The target is a DUF2267 domain-containing protein from the Patescibacteria group, possibly a single domain of it.

Target sequence: MMTTEERLRFIVTKVEQSPLPDPEKLKLYTAMREGIKACVMPVLLKNMSKEQLDRLNTHLDEVTPEKFVELVTSALRTPDVYTDMDELLGQVLDSYEKTLQEYHIID

Starting nanobody, numbered sequentially along the chain: EVQLQESGGGLVQAGGSLRLSCAASGRTSSIFAVGWFRQAPGKEREFVAEILWSVGRAYYADSVKGRFTISRDNAKNTVYLQMNSLKPEDTAVYYCAAWGLYLLDYGYWGQGTQVTVSS

The predicted pose of the binder on its target:
Amino acid sequence: MMTTEERLRFIVTKVEQSPLPDPEKLKLYTAMREGIKACVMPVLLKNMSKEQLDRLNTHLDEVTPEKFVELVTSALRTPDVYTDMDELLGQVLDSYEKTLQEYHIID
Amino acid sequence: EVQLQESGGGLVQAGGSLRLSCAASGRTSSIFAVGWFRQAPGKEREFVAEILWSVGRAYYADSVKGRFTISRDNAKNTVYLQMNSLKPEDTAVYYCAAWGLYLLDYGYWGQGTQVTVSS
Repeated sequence: MMTTEERLRFIVTKVEQSPLPDPEKLKLYTAMREGIKACVMPVLLKNMSKEQLDRLNTHLDEVTPEKFVELVTSALRTPDVYTDMDELLGQVLDSYEKTLQEYHIID
Repeated sequence: EVQLQESGGGLVQAGGSLRLSCAASGRTSSIFAVGWFRQAPGKEREFVAEILWSVGRAYYADSVKGRFTISRDNAKNTVYLQMNSLKPEDTAVYYCAAWGLYLLDYGYWGQGTQVTVSS
């Protein structure tokens, strides 16, 4: 059974191997990346603790980009957050796979 | 966790070349893409180039197209940025970064390497 990471790499590989023109490949990669970003943010916000949210809101001038990434990464290590994230990303990948099947890029 | 270490920065004359390296270690199987970014003093960090880890497809900022080439060596878990025809405006700290599947953007960052292009 493929993990979400393995599914993503499989999709990217099949798109790259396909006869699609390079501009169309770029559109697919861009759309996939944007869909993943759109999926990630709501899950992170939903699962951030009140303390984490308060720290972010009340100390914005003290939050460096590195600190922000650290907060996000810490939230992702929580098993419930990872499971929610993986489920939503799976649905995004289901949609991309359906499109690729329609174009006969994958079975 | 993914750890990234840049190397290859330095001082170079305008028109010259440098090759930056980014060695990745740790959970490298989770990497979707590796990119190079740069930040000049007083400016926002900007995208330079990106390579998709599994397939090697590369993308470039307009300002570096034709001059810079990103590549990878999967055996060494290393990404390179070949910088040719360097200009003083390329002077910056260059960072490599990795985008993992579950991050909003690039979430793993190296410490940076200074590139200085003198006229």

Every structure and binding outcome described here is a computed prediction, not a measurement.

Q: What does W99E, in the binder's CDR3, do?

A: It is expected to help greatly. Trp99 packs against the target's Arg33, whereas Glu99 forms a salt bridge with it, as the binder's Glu50 already does. A second negative charge probably suits this arginine better than an aromatic ring. The binder's Leu103 also settles against target Arg33 and Ile36, though a few contacts go, including binder Arg27's salt bridge to target Glu5. This candidate becomes the parent.

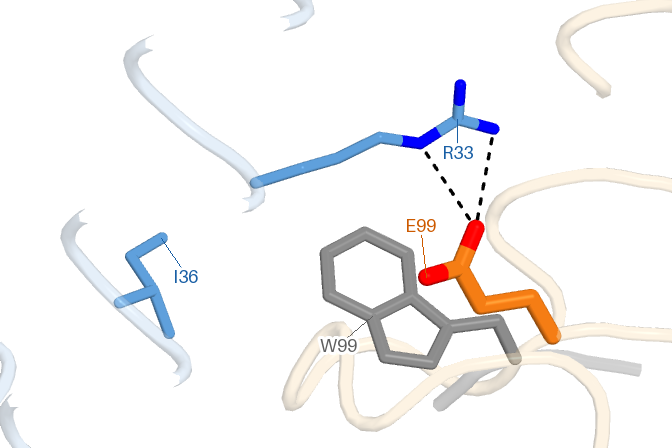
W99E beside target Arg33 and Ile36, with the old side chain in gray, the new one in orange and target residues in blue. Each close-up shows one of several predicted models, with close polar atoms joined by dashes; the text follows the consensus of the predictions, so the two can differ.

Q: How does the CDR3 mutation L101A fare?

A: It is expected to make little difference. Leu101 rests on the target's Glu5 and Leu8, and the shorter alanine reaches only Glu5. The Leu8 contact seems dispensable in this pose. The parent is unchanged.

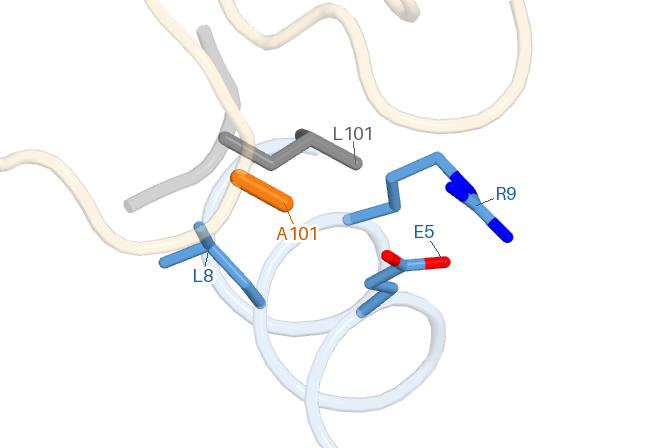
L101A with target Glu5, Leu8 and Arg9.

Q: What about F32D/V55K, in CDR1 and CDR2?

A: The candidate is expected to be a much weaker binder, and it has no reliable docked structure. In the parent, Phe32 lies on the target's Val12, and Val55 on Val12, Thr13 and Glu16. Placing charges against this partly nonpolar patch is probably costly, though either mutation could be responsible.

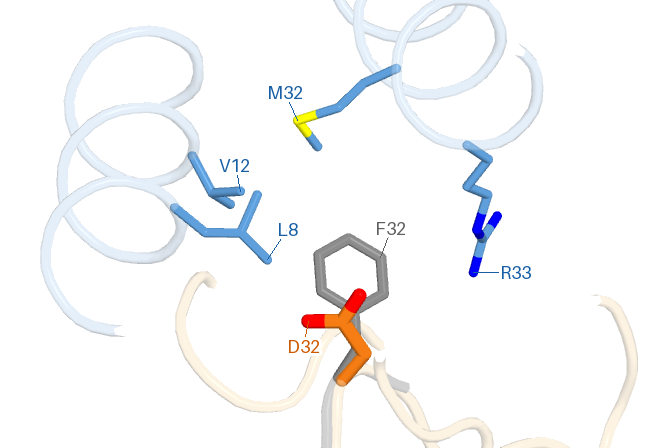
F32D, laid onto the parent's pose, with target Leu8, Val12, Met32 and Arg33.

Q: What happens with S29F in CDR1?

A: It is inferior by the score. Ser29 only grazes the target's Arg9, while Phe29 packs on target Glu5 and hydrogen-bonds to Arg9 through its backbone. Elsewhere, the binder's Tyr59 leaves the target's Tyr29. The contacts do not clearly explain the decline, but a hydrophobic ring may be a poor match for these charged neighbors.

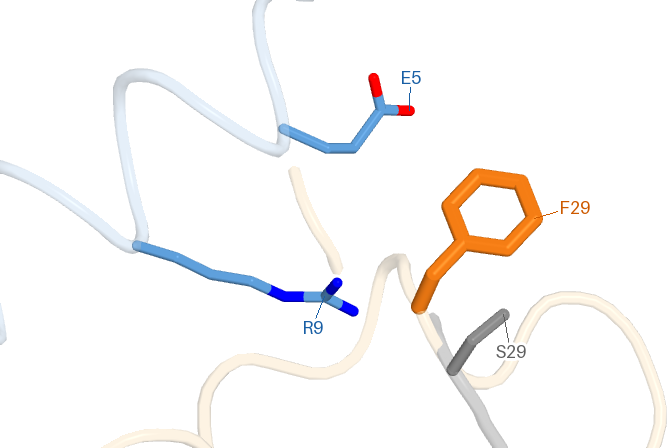
S29F with target Glu5 and Arg9.

Q: How does L103I/Y106K, both in CDR3, compare with the parent?

A: The pair is expected to hurt badly, leaving the binder's placement uncertain. The parent's Leu103 fits against target Met32, Arg33 and Ile36, while its Tyr106 brushes Arg33 and Glu66. Isoleucine branches closer to the backbone and may fit less well, and lysine could be repelled by Arg33. The two effects cannot be separated.

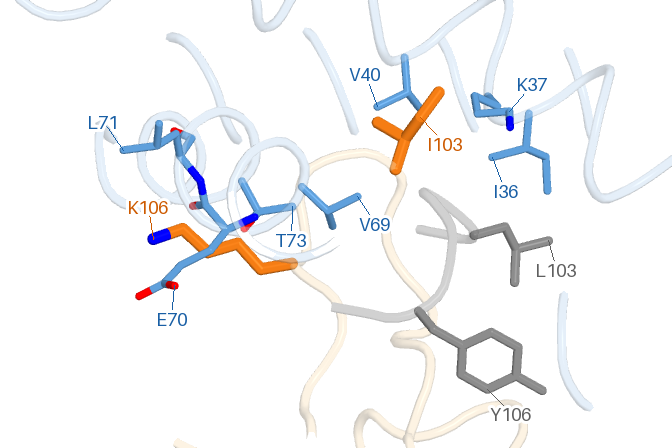
L103I/Y106K, laid onto the parent's pose, with target residues including Ile36, Lys37, Val40 and Val69.

Q: And V55N/Y102A, in CDR2 and CDR3?

A: This candidate is far inferior by the score, and no dependable binding mode emerges. The parent's Tyr102 covers the target's Leu76, Met85 and Leu89, a hydrophobic patch that alanine is too small to fill. Asparagine also puts a polar group where Val55 meets target Val12. Either change could account for the result.

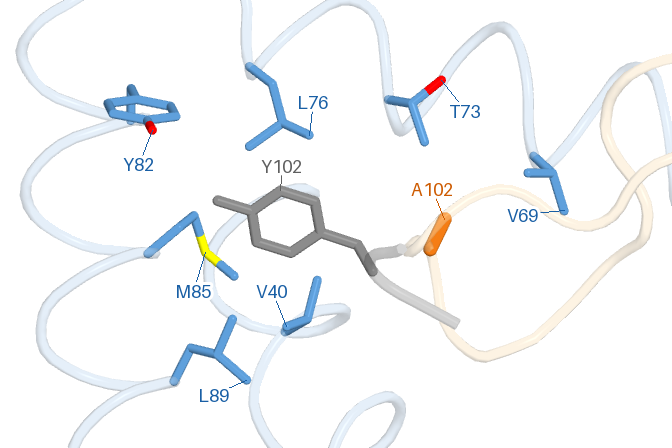
Y102A, laid onto the parent's pose, with target residues including Leu76, Tyr82, Met85 and Leu89.

Q: What comes of S29K/Y106E, in CDR1 and CDR3?

A: A much weaker binder is expected, with no trustworthy pose. Both original residues touch the target only lightly, so lost contacts explain little. Lys29 might be repelled by target Arg9, or Tyr106 might be needed to support the shape of its own loop.

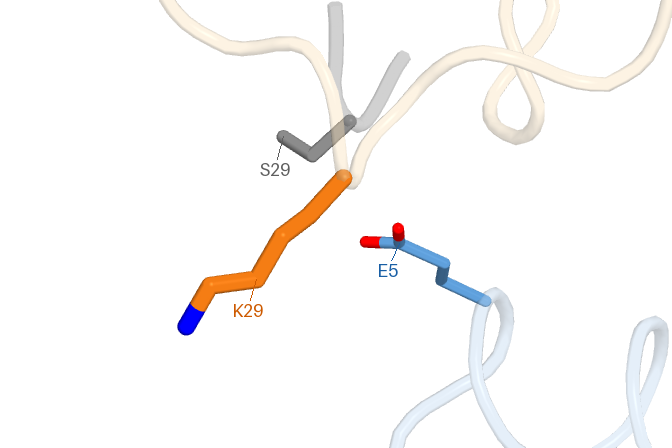
S29K with target Glu5.

Q: What is the effect of F32M in CDR1?

A: It is expected to hurt severely. The parent's Phe32 packs on the target's Val12, and with methionine the complex is no longer confidently placed. Hydrophobicity alone appears insufficient, and the flat, rigid ring may be what matters. This also suggests that losing Phe32 could have been enough to undo F32D/V55K.

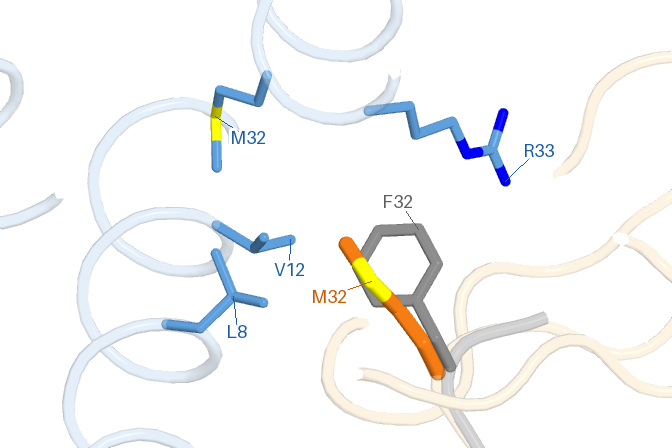
F32M with target Leu8, Val12, Met32 and Arg33.

Q: How does the CDR3 pair L103Y/L104R do?

A: By the score it is far inferior, and its docking is unresolved. In the parent, Leu103 sits on target Met32, Arg33 and Ile36, and Leu104 on Lys37, Val40 and Thr73. Tyrosine may be too bulky, and arginine would bring a positive charge near Lys37. Neither mutation can be singled out.

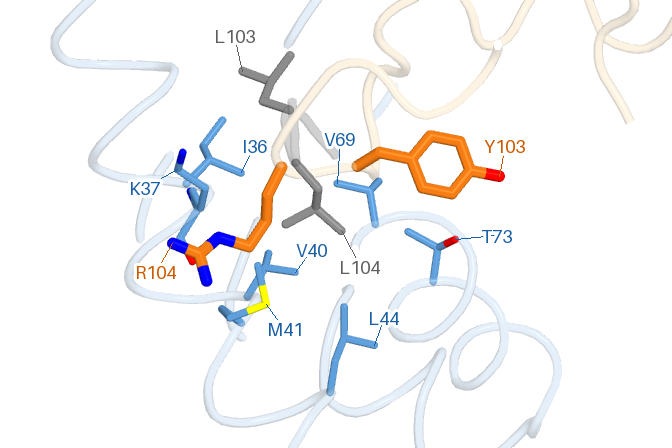
L103Y/L104R, laid onto the parent's pose, with target residues including Ile36, Lys37, Val40 and Thr73.

Q: What if two CDR3 leucines become tyrosines, as in L101Y/L104Y?

A: The candidate is expected to be a far weaker binder and lacks a reliable pose. Large rings replace the leucine on target Glu5 and Leu8 and the one on Lys37, Val40 and Thr73. Crowding at either site is plausible, since tolerating alanine at 101 does not imply room for something bigger.

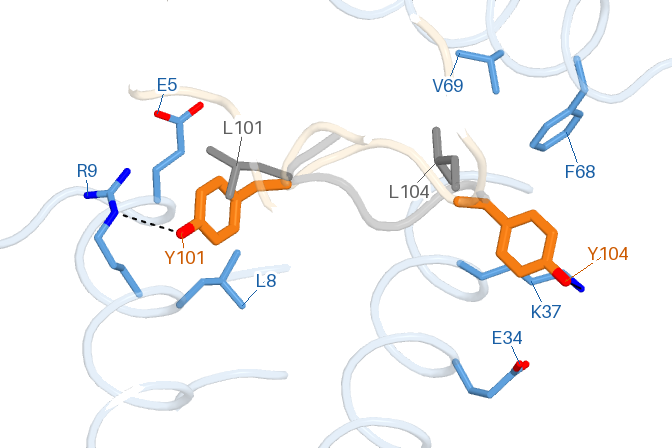
L101Y/L104Y with target residues including Glu5, Leu8, Lys37 and Val69.

Q: What does E99A do in CDR3?

A: It is expected to hurt greatly. Glu99's salt bridge to the target's Arg33 is removed, and the predicted arrangement becomes uncertain. Alanine offers neither glutamate's charge nor tryptophan's packing surface, which suggests that the gain from W99E came from the charge and not merely from removing bulk.

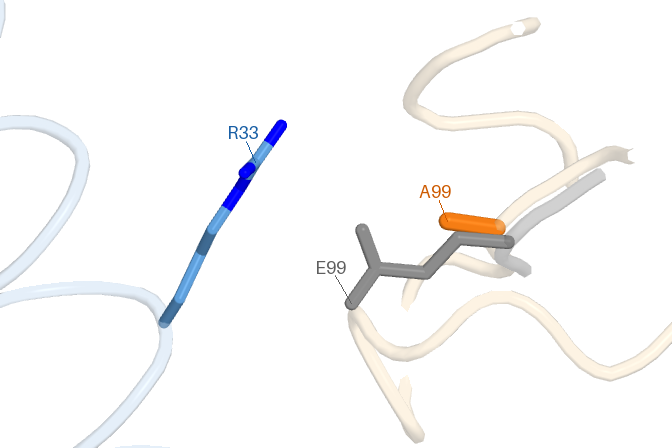
E99A with target Arg33.

Q: How does L103D, also in CDR3, turn out?

A: It is inferior by the score. Leu103 packs on target Met32, Arg33 and Ile36, but Asp103 only skims Lys37, Thr73 and Arg77. The binder's Arg27 regains its salt bridge to target Glu5, while its Tyr102 leaves target Leu76 and its Arg45 loses target Glu66. An acid apparently cannot replace leucine's nonpolar packing, even with basic residues nearby.

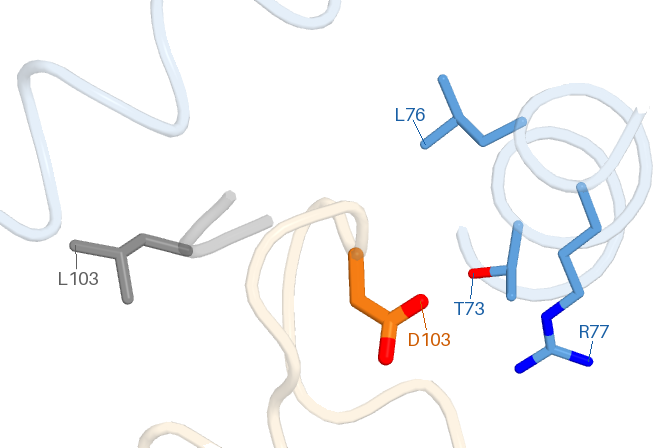
L103D with target Thr73, Leu76 and Arg77, the parent laid onto the new pose.

Q: What about L103Q at the same position?

A: A weaker binder is expected. Gln103 lies on the target's Val69, away from leucine's three partners. The binder's Tyr102 gains a hydrogen bond to target Asp86, but its Asp105 loses a salt bridge to target Lys37. Since a neutral amide also falls short, the trouble at 103 is probably polarity as well as charge.

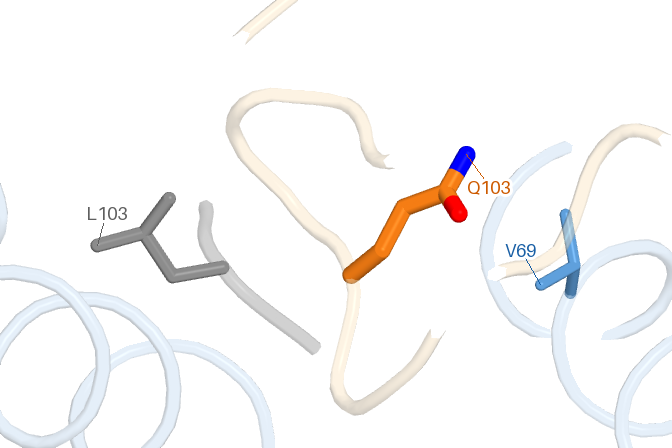
L103Q with target Val69, the parent laid onto the new pose.

Q: What follows from E50Y in CDR2?

A: The mutation is expected to hurt. Glu50 forms a salt bridge with the target's Arg33, whereas Tyr50 makes only glancing contact with target Leu26 and Tyr29. The binder shifts, its Leu52 and Tyr59 engaging target Glu16 as its Leu103 leaves Arg33. The arginine seems best served by both glutamates together.

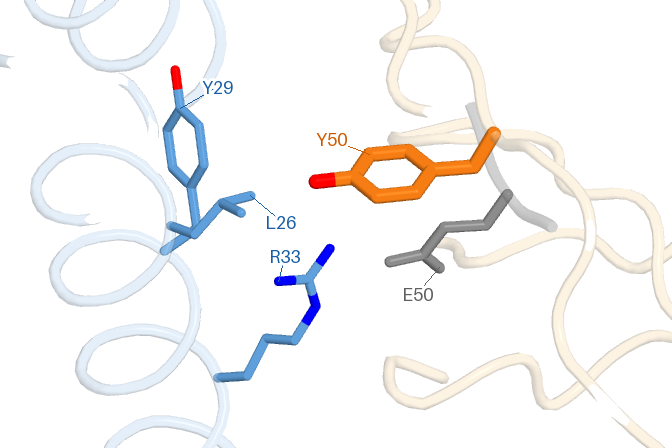
E50Y with target Leu26, Tyr29 and Arg33.

Q: How does G100S/L101I, in CDR3, fare?

A: It is far superior by the score. Gly100 has no steady contact, while Ser100 lightly touches the target's Leu76. Ile101 keeps leucine's contacts with target Glu5 and Leu8 and adds Thr4. The pose shifts, so that the binder's Arg27 forms a salt bridge with target Glu5 and packs on Tyr82, and its Ser29 hydrogen-bonds to Glu5. The binder's Leu103 moves off target Arg33 and Ile36, where Leu104 now sits.

Replacing glycine and adding a beta-branched residue may both restrict the loop to a favorable shape, but neither mutation can take the credit alone. This candidate is the new parent.

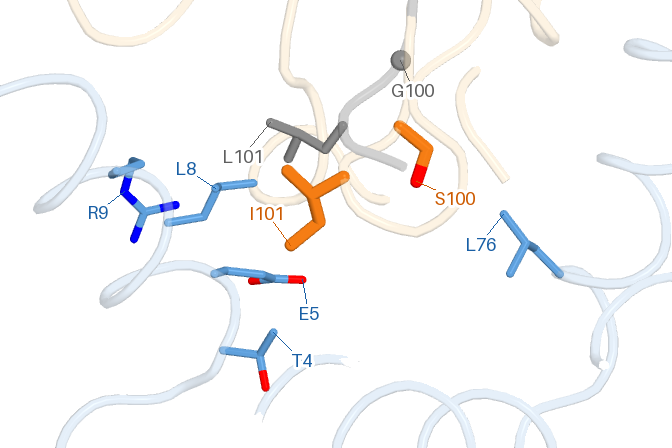
G100S/L101I with target Thr4, Glu5, Leu8, Arg9 and Leu76.

Q: What does L104Y do to this parent's CDR3?

A: It is expected to hurt substantially. Leu104 packs on target Met32, Arg33 and Ile36, whereas Tyr104 lies on Lys37 and Val40. The binder's Leu103 is displaced too, trading target Lys37, Met41 and Leu44 for Val72 and Leu76. The ring probably cannot fit where leucine does, in keeping with the result for L101Y/L104Y.

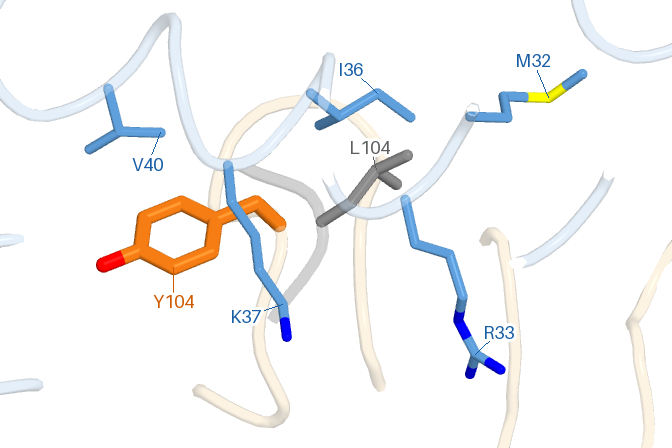
L104Y with target Met32, Arg33, Ile36, Lys37 and Val40.

Q: And L104M at that position?

A: The candidate is expected to be a stronger binder. Met104 keeps leucine's contacts with target Arg33 and Ile36 and exchanges Met32 for Lys37. The binder's Leu103 loses target Lys37 and Met41, and its Tyr102 packs less on target Asp86, so the contacts alone do not explain the gain. A flexible, unbranched chain may follow this helix surface more comfortably. The mutation is kept.

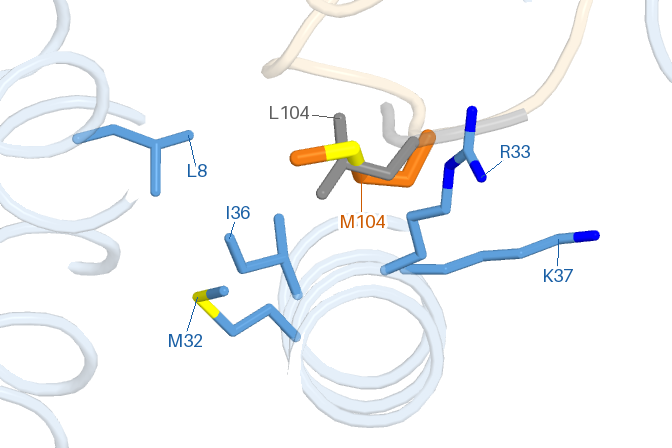
L104M with target Leu8, Met32, Arg33, Ile36 and Lys37.

The best design overall carries W99E/G100S/L101I/L104M. It is far superior to the starting nanobody by the score, and its interface is predicted with confidence.

Final sequence: EVQLQESGGGLVQAGGSLRLSCAASGRTSSIFAVGWFRQAPGKEREFVAEILWSVGRAYYADSVKGRFTISRDNAKNTVYLQMNSLKPEDTAVYYCAAESIYLMDYGYWGQGTQVTVSS

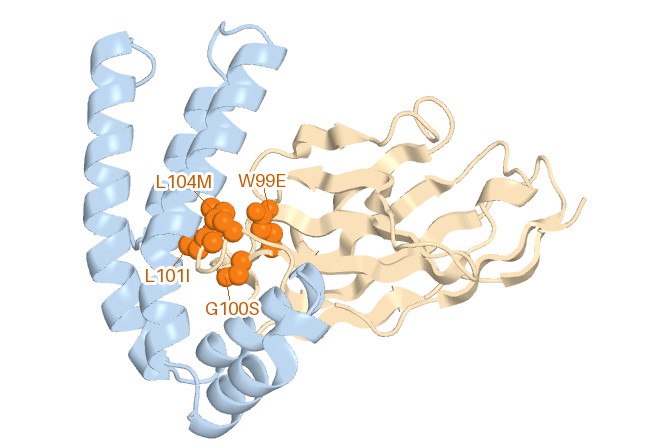
The whole final complex, with the target in pale blue, the binder in pale orange and the side chains that differ from the start as orange spheres.

The predictions favor a binder that meets the target's Arg33 with glutamates at both 50 and 99 and surrounds that pairing with well-fitted nonpolar side chains. These are phenylalanine at 32 against target Leu8 and Val12, leucine at 103, and methionine or, less favorably, leucine at 104 against target Arg33 and Ile36. Serine at 100 with isoleucine at 101 is favored as a pair, in a pose where the binder's Arg27 and Ser29 engage target Glu5.

The binder's Val55, on target Val12 and Thr13, and its Tyr102, on target Leu76, Tyr82, Met85 and Leu89, also look worth keeping. So does its Tyr106, although all three were changed only alongside other mutations.

The predictions disfavor removing either glutamate, replacing the ring at 32, putting aspartate or glutamine at 103, and adding a bulky aromatic at 29 or 104. Pairing charges at Arg33 and matching side-chain shape to the target's helices appear to count for more than simply adding contacts.